# Reading the interface between a minibinder and a kinase inhibitor

The starting design was a helical minibinder of 77 residues that sat against its target, a kinase inhibitor protein, through its first and third helices.

Target sequence: MANDPLWRLPEVPSFSLTSTDFTDGGELPTSARGSDVGGEDRSPALAWTGAPEGTQSYVLTVYDPDAPTGSGFWHWSLTDIPASATELPAGAGTDDALLPAEALRRRNEFGTDTFLGAAPPAGHGAHRYVFTLSALDVPVLEAPADATPAVVGFVLREHILGRAQLTGTQETPAA

Starting binder: SGEEKLQYVKRFVELVLGVEDLEEARRIFEENREDVFEMLRKFGPEIAQHAEKYMAYRGISAAAIRAFLDLARELSQ

Computed backbone of the complex, before any changes:
């Protein structure tokens, strides 16, 4: 089986996560690339439908399982997205005016709390950037204020009702 | 701020991108010693571990990462 980051996670109903900025399996928009590879570190627009009945909040994460770190690289972590939300506009990864007031920015792999743009090493081929939206049966995820994305993922396991995924790619050509 | 932290580390990545030789990487970081010191002063020693993870993500050579960490350790005692 290919490297599947969901291998040990609960099996739950899936629902739909899409973007107007890229298609599932397609290339991320230029704006979502890192500023050091010609992008803007700007999160793409996201929209979702079909969340399970009983959803009280969502968790959104962005994970590169192909990063050469031995443990991947987490580009974005966002909890407590309210059940009433059905989308996040482009740029929500840094602009607080674009987030629902309830949403809480959590640490990414660099230790900041914004969307970190895709910047895979030259010559690696395409890396995957897995956007995962977890629908939870609680309005607030009880996790430490400084929770890493791995801790967020671990804590949410007891509350998850459904999961939606959207995968983008990015490649830095060999020199 | 978080953006400022990241910009320091992105600049260091650009300085050593493609540099495989340890002594060359050491020279490059020594030439930029004041910027490394300022980053550590502003954000505390924890930023070195975050920078290491980001450098690894960007495919910076083990030699260049070692050069960076050695200087960061020297500057932090």
């Amino acid at each position: 089986m290919a490297n599947d980051p969901l291998w040990r996670l609960p099996e739950v109903p899936s629902f739909s996560l899409t973007s107007t900025d890229f298609t599932d399996g397609g290339e991320l928009p230029t704006s979502a690339r890192g500023s050091d590879v010609g992008g803007e570190d700007r999160s793409p627009a996201l929209a979702w439908t079909g969340a399970p009945e009983g959803t009280q909040s969502y968790v959104l994460t962005v994970y590169d399982p192909d990063a050469p770190t031995g443990s991947g690289f987490w580009h974005w972590s966002l909890t407590d997205i309210p059940a009433s939300a059905t989308e996040l506009p482009a740029g929500a990864g840094t602009d607080d005016a674009l987030l629902p007031a309830e949403a809480l920015r959590r640490r990414n792999e660099f230790g900041t709390d914004t969307f970190l743009g895709a910047a895979p090493p030259a010559g690696h081929g395409a890396h995957r950037y897995v956007f995962t939206l977890s629908a939870l049966d609680v309005p607030v995820l009880e996790a430490p204020a400084d929770a890493t994305p791995a801790v967020v993922g671990f804590v949410l396991r007891e509350h998850i009702l459904g999961r939606a995924q959207l995968t983008g790619t990015q490649e830095t050509p060999a020199a | 701020s978080g953006e400022e932290k990241l910009q320091y580390v992105k600049r260091f990545v650009e300085l050593v991108l493609g540099v495989e030789d340890l002594e060359e990487a050491r020279r490059i970081f020594e030439e930029n010693r004041e910027d490394v010191f300022e980053m550590l002063r502003k954000f505390g020693p924890e930023i070195a571990q975050h920078a290491e993870k980001y450098m690894a993500y960007r495919g910076i050579s083990a030699a260049a990462i070692r050069a960076f960490l050695d200087l960061a350790r020297e500057l932090s005692q």

All structures were computed, and every gain or loss in binding was a prediction unconfirmed by experiment.

On binder helix 1, Lys5, Leu6 and Val9 gathered around the target's Phe110, while Lys10 formed salt bridges to target Asp36 and Asp41. On helix 3, His50 and Tyr54 also met Phe110, and Tyr57 lay against target Phe73, His75 and Ala119. Binder Lys53 and Arg58 paired with target Glu109 and Asp36, respectively.

Each candidate was made from the best design so far, the incumbent, and compared with it.

## Candidate 1: G2A and K10N

Benchmarked against the starting design, the G2A and K10N variant ranked far higher for predicted binding. Ala2 rested against target Thr112, which glycine had only grazed. Asn10 gave up lysine's salt bridges and its hydrogen bond to target Ser35, and hydrogen-bonded to Asp36. A short, neutral donor may have suited this loop, although the added methyl at position 2 could also explain the gain. Both changes were carried forward.

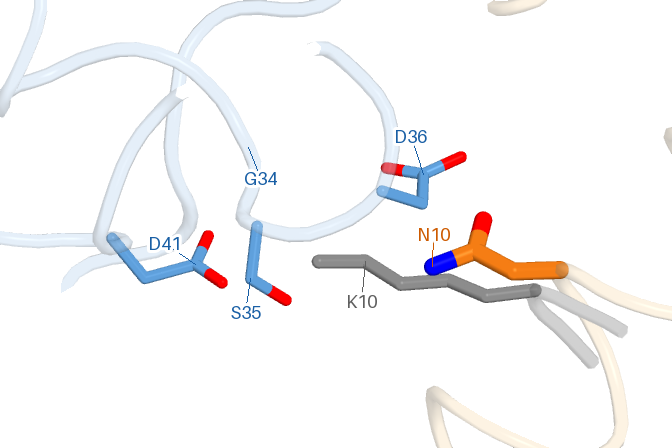
K10N near target Ser35, Asp36 and Asp41, with the old side chain gray, the new one orange and target residues blue. Throughout, dashed lines are the polar contacts of just the one model drawn; the text goes by what most predictions agree on, which may be fewer bonds.

## Candidate 2: H50F and K53D

Following H50F and K53D, the complex showed greatly impaired binding in the prediction, and the binder could not be placed reliably. In the incumbent, His50 hydrogen-bonded to the backbone of target Phe110, while Lys53 bonded to target Ser71, Gly72 and Glu109. Phenylalanine cannot make that hydrogen bond, and aspartate would bring negative charge toward Glu109. Either could have contributed, and the incumbent stayed.

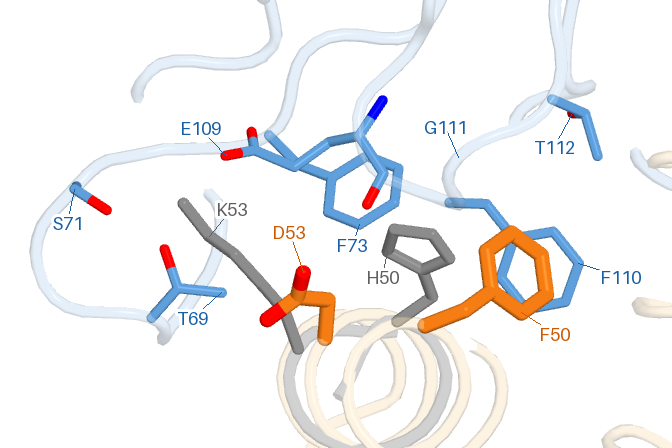
H50F and K53D laid onto the earlier design's pose, near target Glu109 and Phe110.

## Candidate 3: K53H and Y57I

Against the incumbent, K53H with Y57I was predicted to make a much poorer binder. No dependable binding arrangement emerged. Histidine is shorter than lysine and mostly uncharged, so it probably could not maintain the Glu109 salt bridge. Isoleucine could not replace Tyr57's hydrogen bonds to target His75, Tyr129 and the Ala119 backbone. The pair was discarded.

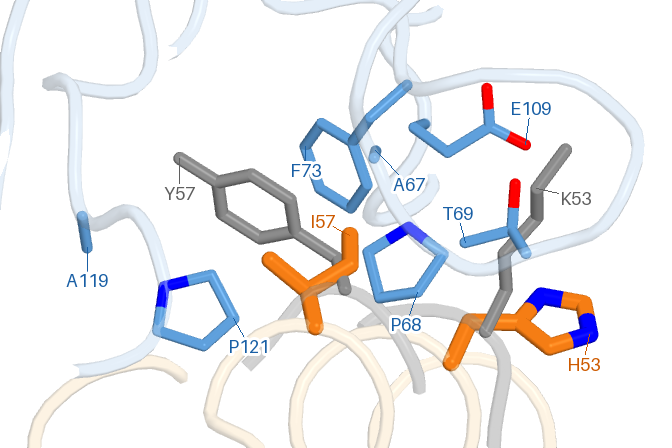
Y57I and K53H beside target Phe73, Glu109 and Ala119.

## Candidate 4: A2D and K53V

The A2D and K53V variant ranked below the incumbent for computed binding. Asp2 still touched target Thr112 but sat near the like charge of Asp113. Val53 retained contact with target Phe73 and Glu109, yet lost Thr69, the hydrogen bonds and the salt bridge. Repulsion and lost polar pairing were both plausible causes, and neither change was kept.

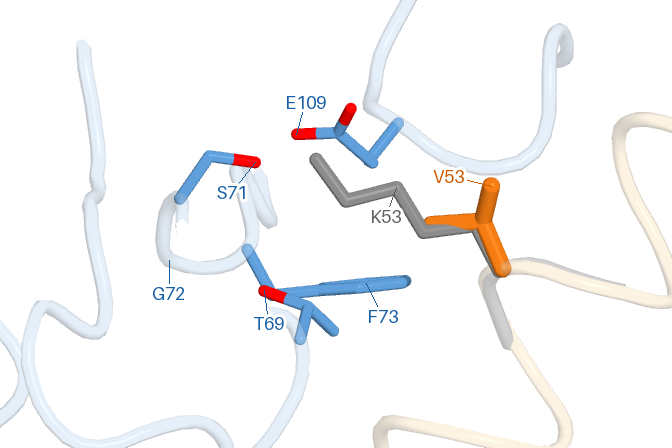
K53V near target Thr69, Ser71, Phe73 and Glu109.

## Candidate 5: Y54L and R58Q

After Y54L and R58Q, predicted binding fell sharply, and the binder's position became uncertain. Tyr54 had lain against target Phe73, Phe110 and Leu116, while Arg58 formed a salt bridge to Asp36. Leucine lacks a flat ring to present to the phenylalanines, and glutamine lacks a charge, so both interactions may have suffered. The incumbent remained.

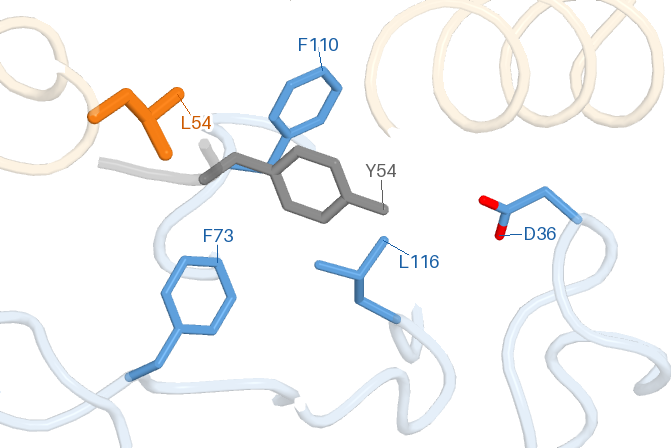
Y54L laid onto the earlier design's pose, among target Phe73, Phe110 and Leu116.

## Candidate 6: N10H and Y54M

N10H with Y54M was expected to leave the binder far weaker, and modelling gave no trustworthy complex. Histidine's bulkier ring might not reproduce Asn10's hydrogen bond to target Asp36. Methionine is hydrophobic but flexible, perhaps a poor substitute for a rigid ring beside Phe73 and Phe110. Both changes were dropped.

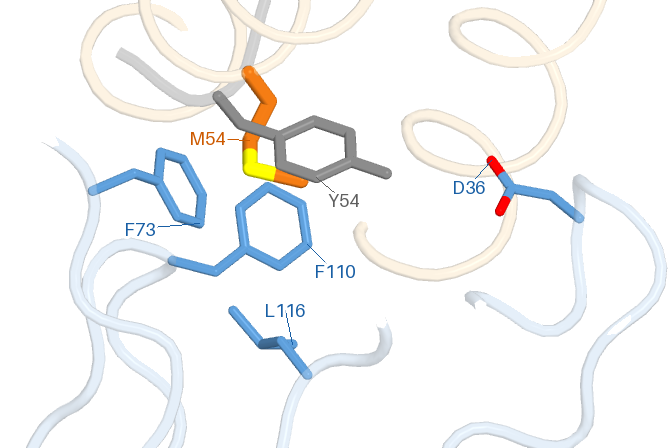
Y54M near target Phe73, Phe110 and Leu116.

## Candidate 7: Y57I

Compared with the incumbent, Y57I alone ranked lower for predicted binding. Ile57 touched target Pro68 and Phe73 but lost His75, Ala119 and all of tyrosine's hydrogen bonds. Binder Tyr54 also lost its contact with Phe73. This single change suggested that the site needed reach and polar bonding as well as hydrophobic surface, and that position 57 helped seat its neighbor. Tyr57 was retained.

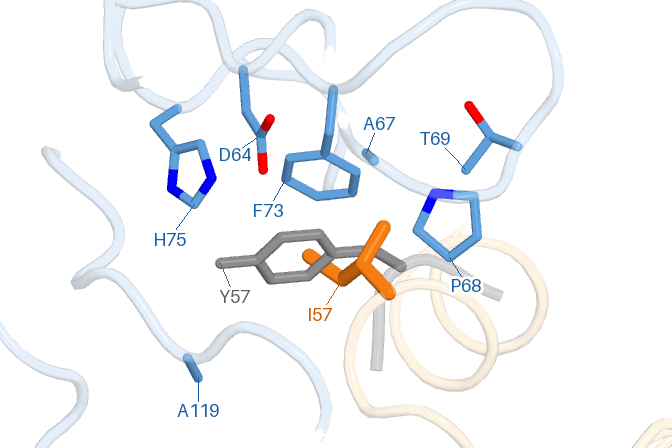
Y57I among target Pro68, Phe73, His75 and Ala119.

## Candidate 8: V9Y and Y57L

With V9Y and Y57L, modelled binding was severely impaired, leaving no convincing placement. Val9 had sat against target Phe110, where a much larger tyrosine might crowd the interface. Leucine at 57, like isoleucine, offered no side-chain hydrogen bonds to His75 or Tyr129. The two effects could not be separated, and the incumbent stood.

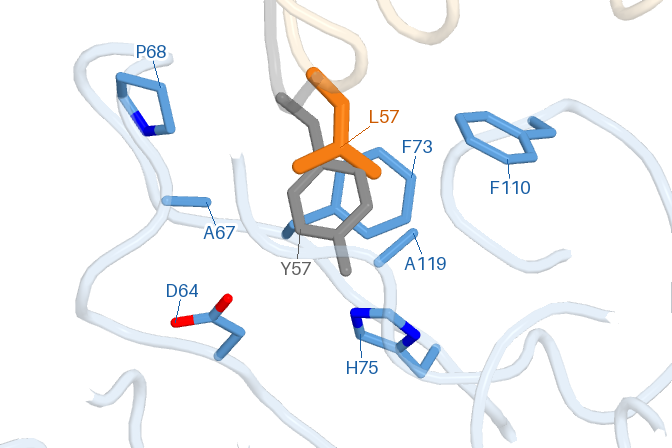
Y57L near target Phe73, His75 and Ala119.

## Candidate 9: Y54F

Y54F was predicted to make a poorer binder than the incumbent. Phe54 preserved the contacts with target Phe73 and Phe110 but no longer reached Leu116. Only a hydroxyl had been removed, and it had shown no hydrogen bond to the target, so the contacts explained the loss only partly. An aromatic ring alone apparently did not match tyrosine, which stayed.

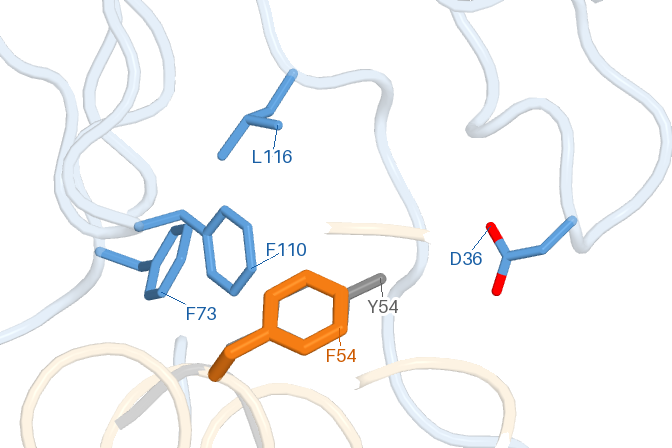
Y54F beside target Phe73, Phe110 and Leu116.

## Candidate 10: E3R and H50G

Set against the incumbent, the E3R and H50G variant ranked higher for computed binding. Neither glutamate nor arginine at position 3 made steady target contact. Gly50 surrendered histidine's backbone hydrogen bond and merely brushed target Glu109 and Phe110, so the contacts did not explain the gain. Extra room at 50, or more positive charge facing an acidic target, might have helped. Both changes entered the incumbent.

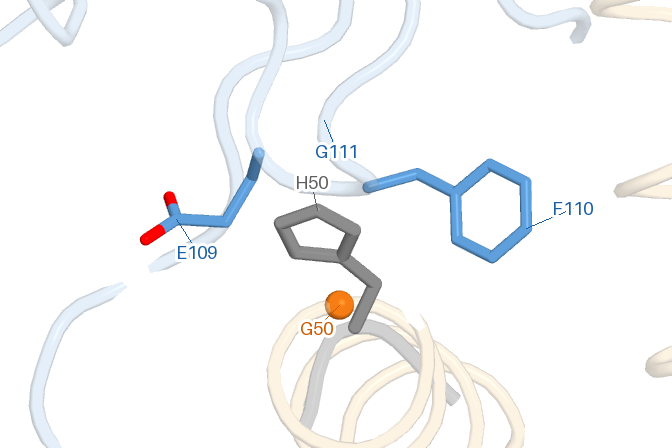
H50G near target Glu109, Phe110 and Gly111.

## Candidate 11: E14K

Following E14K, the complex showed improved binding in the prediction. Glu14 had made no lasting target contact, and Lys14 only skimmed target Asp36, without a salt bridge. Replacing a negative charge with a positive one near this acidic loop probably made the electrostatics more favorable. The change was carried forward.

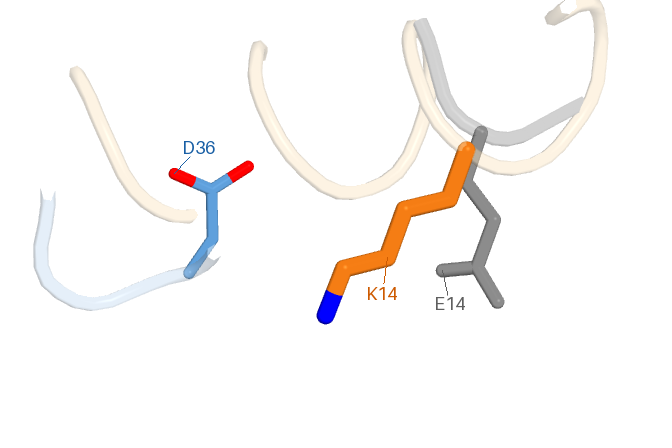
E14K near target Asp36.

## Candidate 12: A51L and K53R

A51L with K53R was predicted to weaken the binder greatly, and its position on the target was unresolved. Ala51 had lightly touched target Phe110, where leucine might not fit. Arginine preserved the charge at 53, but its broad tip might not suit lysine's place among target Thr69, Ser71 and Glu109. Either could have been responsible, and neither was adopted.

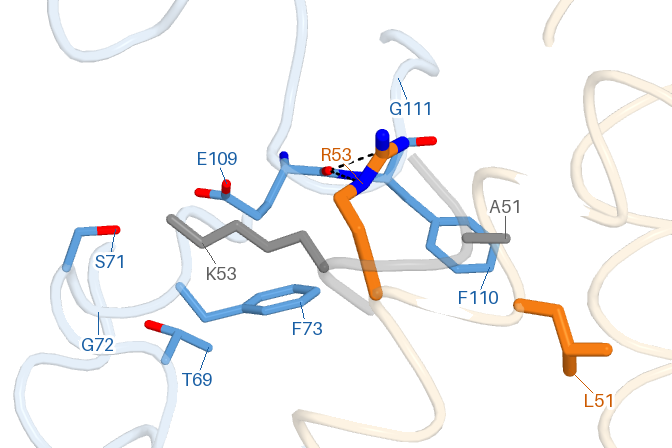
K53R and A51L near target Ser71, Phe73, Glu109 and Phe110.

## Candidate 13: V9W

The V9W variant ranked far below the incumbent for predicted binding. Trp9 touched target Phe110 just as valine had, so the contacts alone did not account for the drop. The large indole may have disturbed how the surrounding binder residues fitted around Phe110, a reading consistent with the earlier V9Y pair. Val9 stayed.

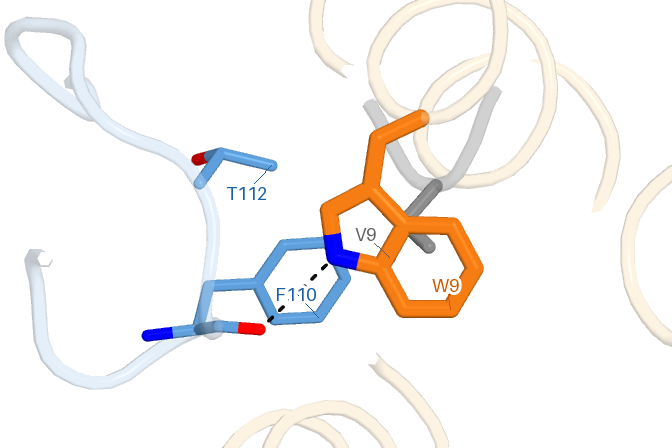
V9W near target Phe110 and Thr112, with the old binder laid onto the new pose.

## Candidate 14: A51R

After A51R, computed binding was heavily impaired, and no reliable complex was found. Alanine's methyl had made only slight contact with target Phe110, but a lightly touching residue need not have room to grow. Together with the A51L pair, this suggested a space too tight for larger side chains. Ala51 was kept.

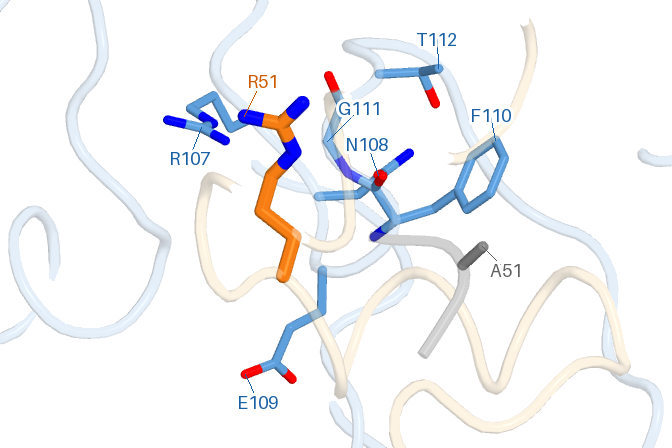
A51R laid onto the earlier design's pose, beside target Glu109, Phe110 and Gly111.

## Candidate 15: K14R and R58M

Against the incumbent, K14R with R58M was expected to give a far poorer binder, with no clear placement. Position 14, on the fringe of target Asp36, remained positive. Methionine, however, could supply neither Arg58's salt bridge to Asp36 nor its hydrogen bond to the Ala119 backbone. That made R58M the likelier cause, though it was not isolated. The incumbent was unchanged.

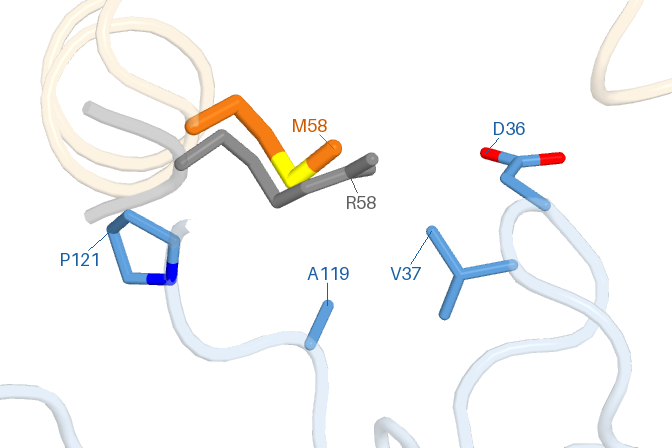
R58M near target Asp36, Val37, Ala119 and Pro121.

## Candidate 16: N10K and Y54K

The N10K and Y54K variant ranked much lower for modelled binding and could not be docked dependably. N10K restored the starting lysine in place of the asparagine bonded to target Asp36. Y54K put a charge where a ring had met Phe73 and Phe110, probably a costly exchange, since burying a charge strips away its water. Both were set aside.

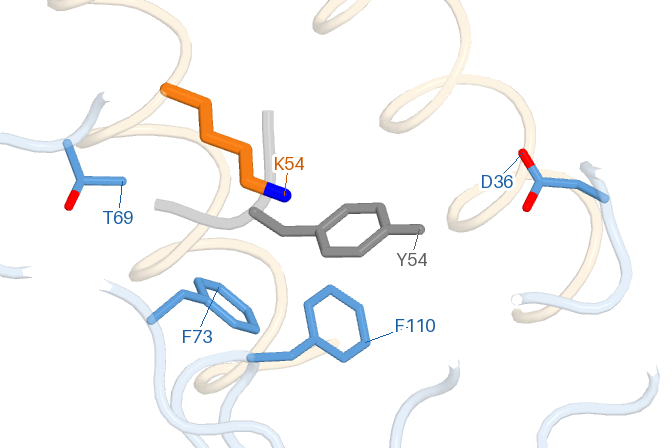
Y54K laid onto the earlier design's pose, near target Phe73 and Phe110.

## Candidate 17: Y54K and Y57F

Following Y54K and Y57F, predicted binding dropped steeply, and the binding arrangement was uncertain. Position 54 again lost its ring. Phe57 remained aromatic but lacked the hydroxyl needed for tyrosine's hydrogen bonds to target His75 and Tyr129. Because Y54K came with it, the cost of that hydroxyl remained unknown. Both tyrosines were retained.

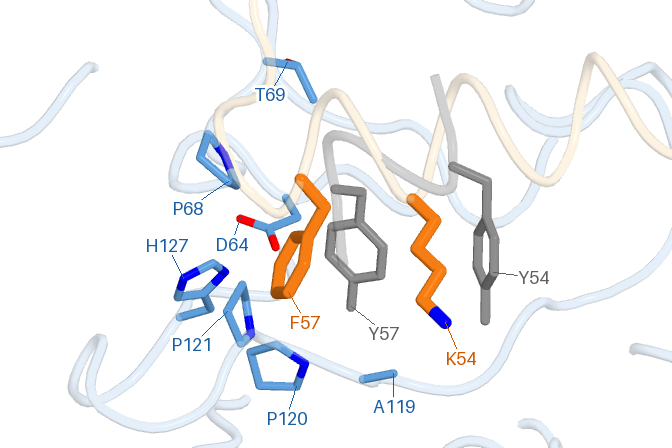
Y57F and Y54K laid onto the earlier design's pose, near target Asp64, Pro68 and Ala119.

## Candidate 18: N10E and K53P

N10E with K53P was predicted to leave the binder far poorer, without a credible bound position. Glutamate would bring like charge toward target Asp36, where Asn10 had hydrogen-bonded. Proline would remove Lys53's bonds to Ser71 and Glu109 and could kink helix 3. Neither change was kept.

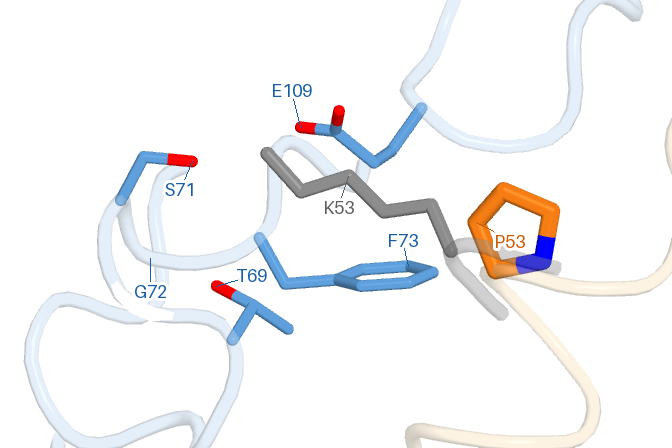
K53P near target Ser71, Phe73 and Glu109.

## The final design

The best design was candidate 11, which combined G2A, E3R, K10N, E14K and H50G. It ranked far above the start for predicted binding, and its interface was modelled with confidence.

Final binder: SAREKLQYVNRFVKLVLGVEDLEEARRIFEENREDVFEMLRKFGPEIAQGAEKYMAYRGISAAAIRAFLDLARELSQ

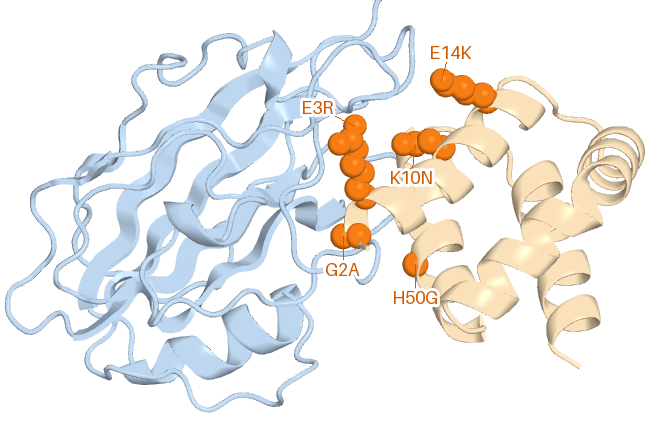
The final complex, with the target pale blue, the binder pale orange and side chains that differ from the start as orange spheres.

## What this target wants from a binder

The predictions favored an aromatic center on binder helix 3: Tyr54 against target Phe73 and Phe110, and Tyr57 hydrogen-bonded to His75, Tyr129 and the Ala119 backbone. Positive side chains flanked it, with Lys53 paired to target Glu109 and Arg58 to Asp36, although these two were only ever changed alongside other positions.

On helix 1, the favored design surrounded target Phe110 with Lys5, Leu6 and a compact Val9, and placed Lys14 near Asp36. Ala2 against Thr112, Asn10 bonded to Asp36, Arg3 and Gly50 all arrived in pairs, so their individual worth remained uncertain.

The predictions argued against replacing either tyrosine or adding bulk at binder positions 9 and 51. More tentatively, they discouraged removing the charges at 53 and 58, or placing acidic side chains near target Asp36, Glu109 and Asp113.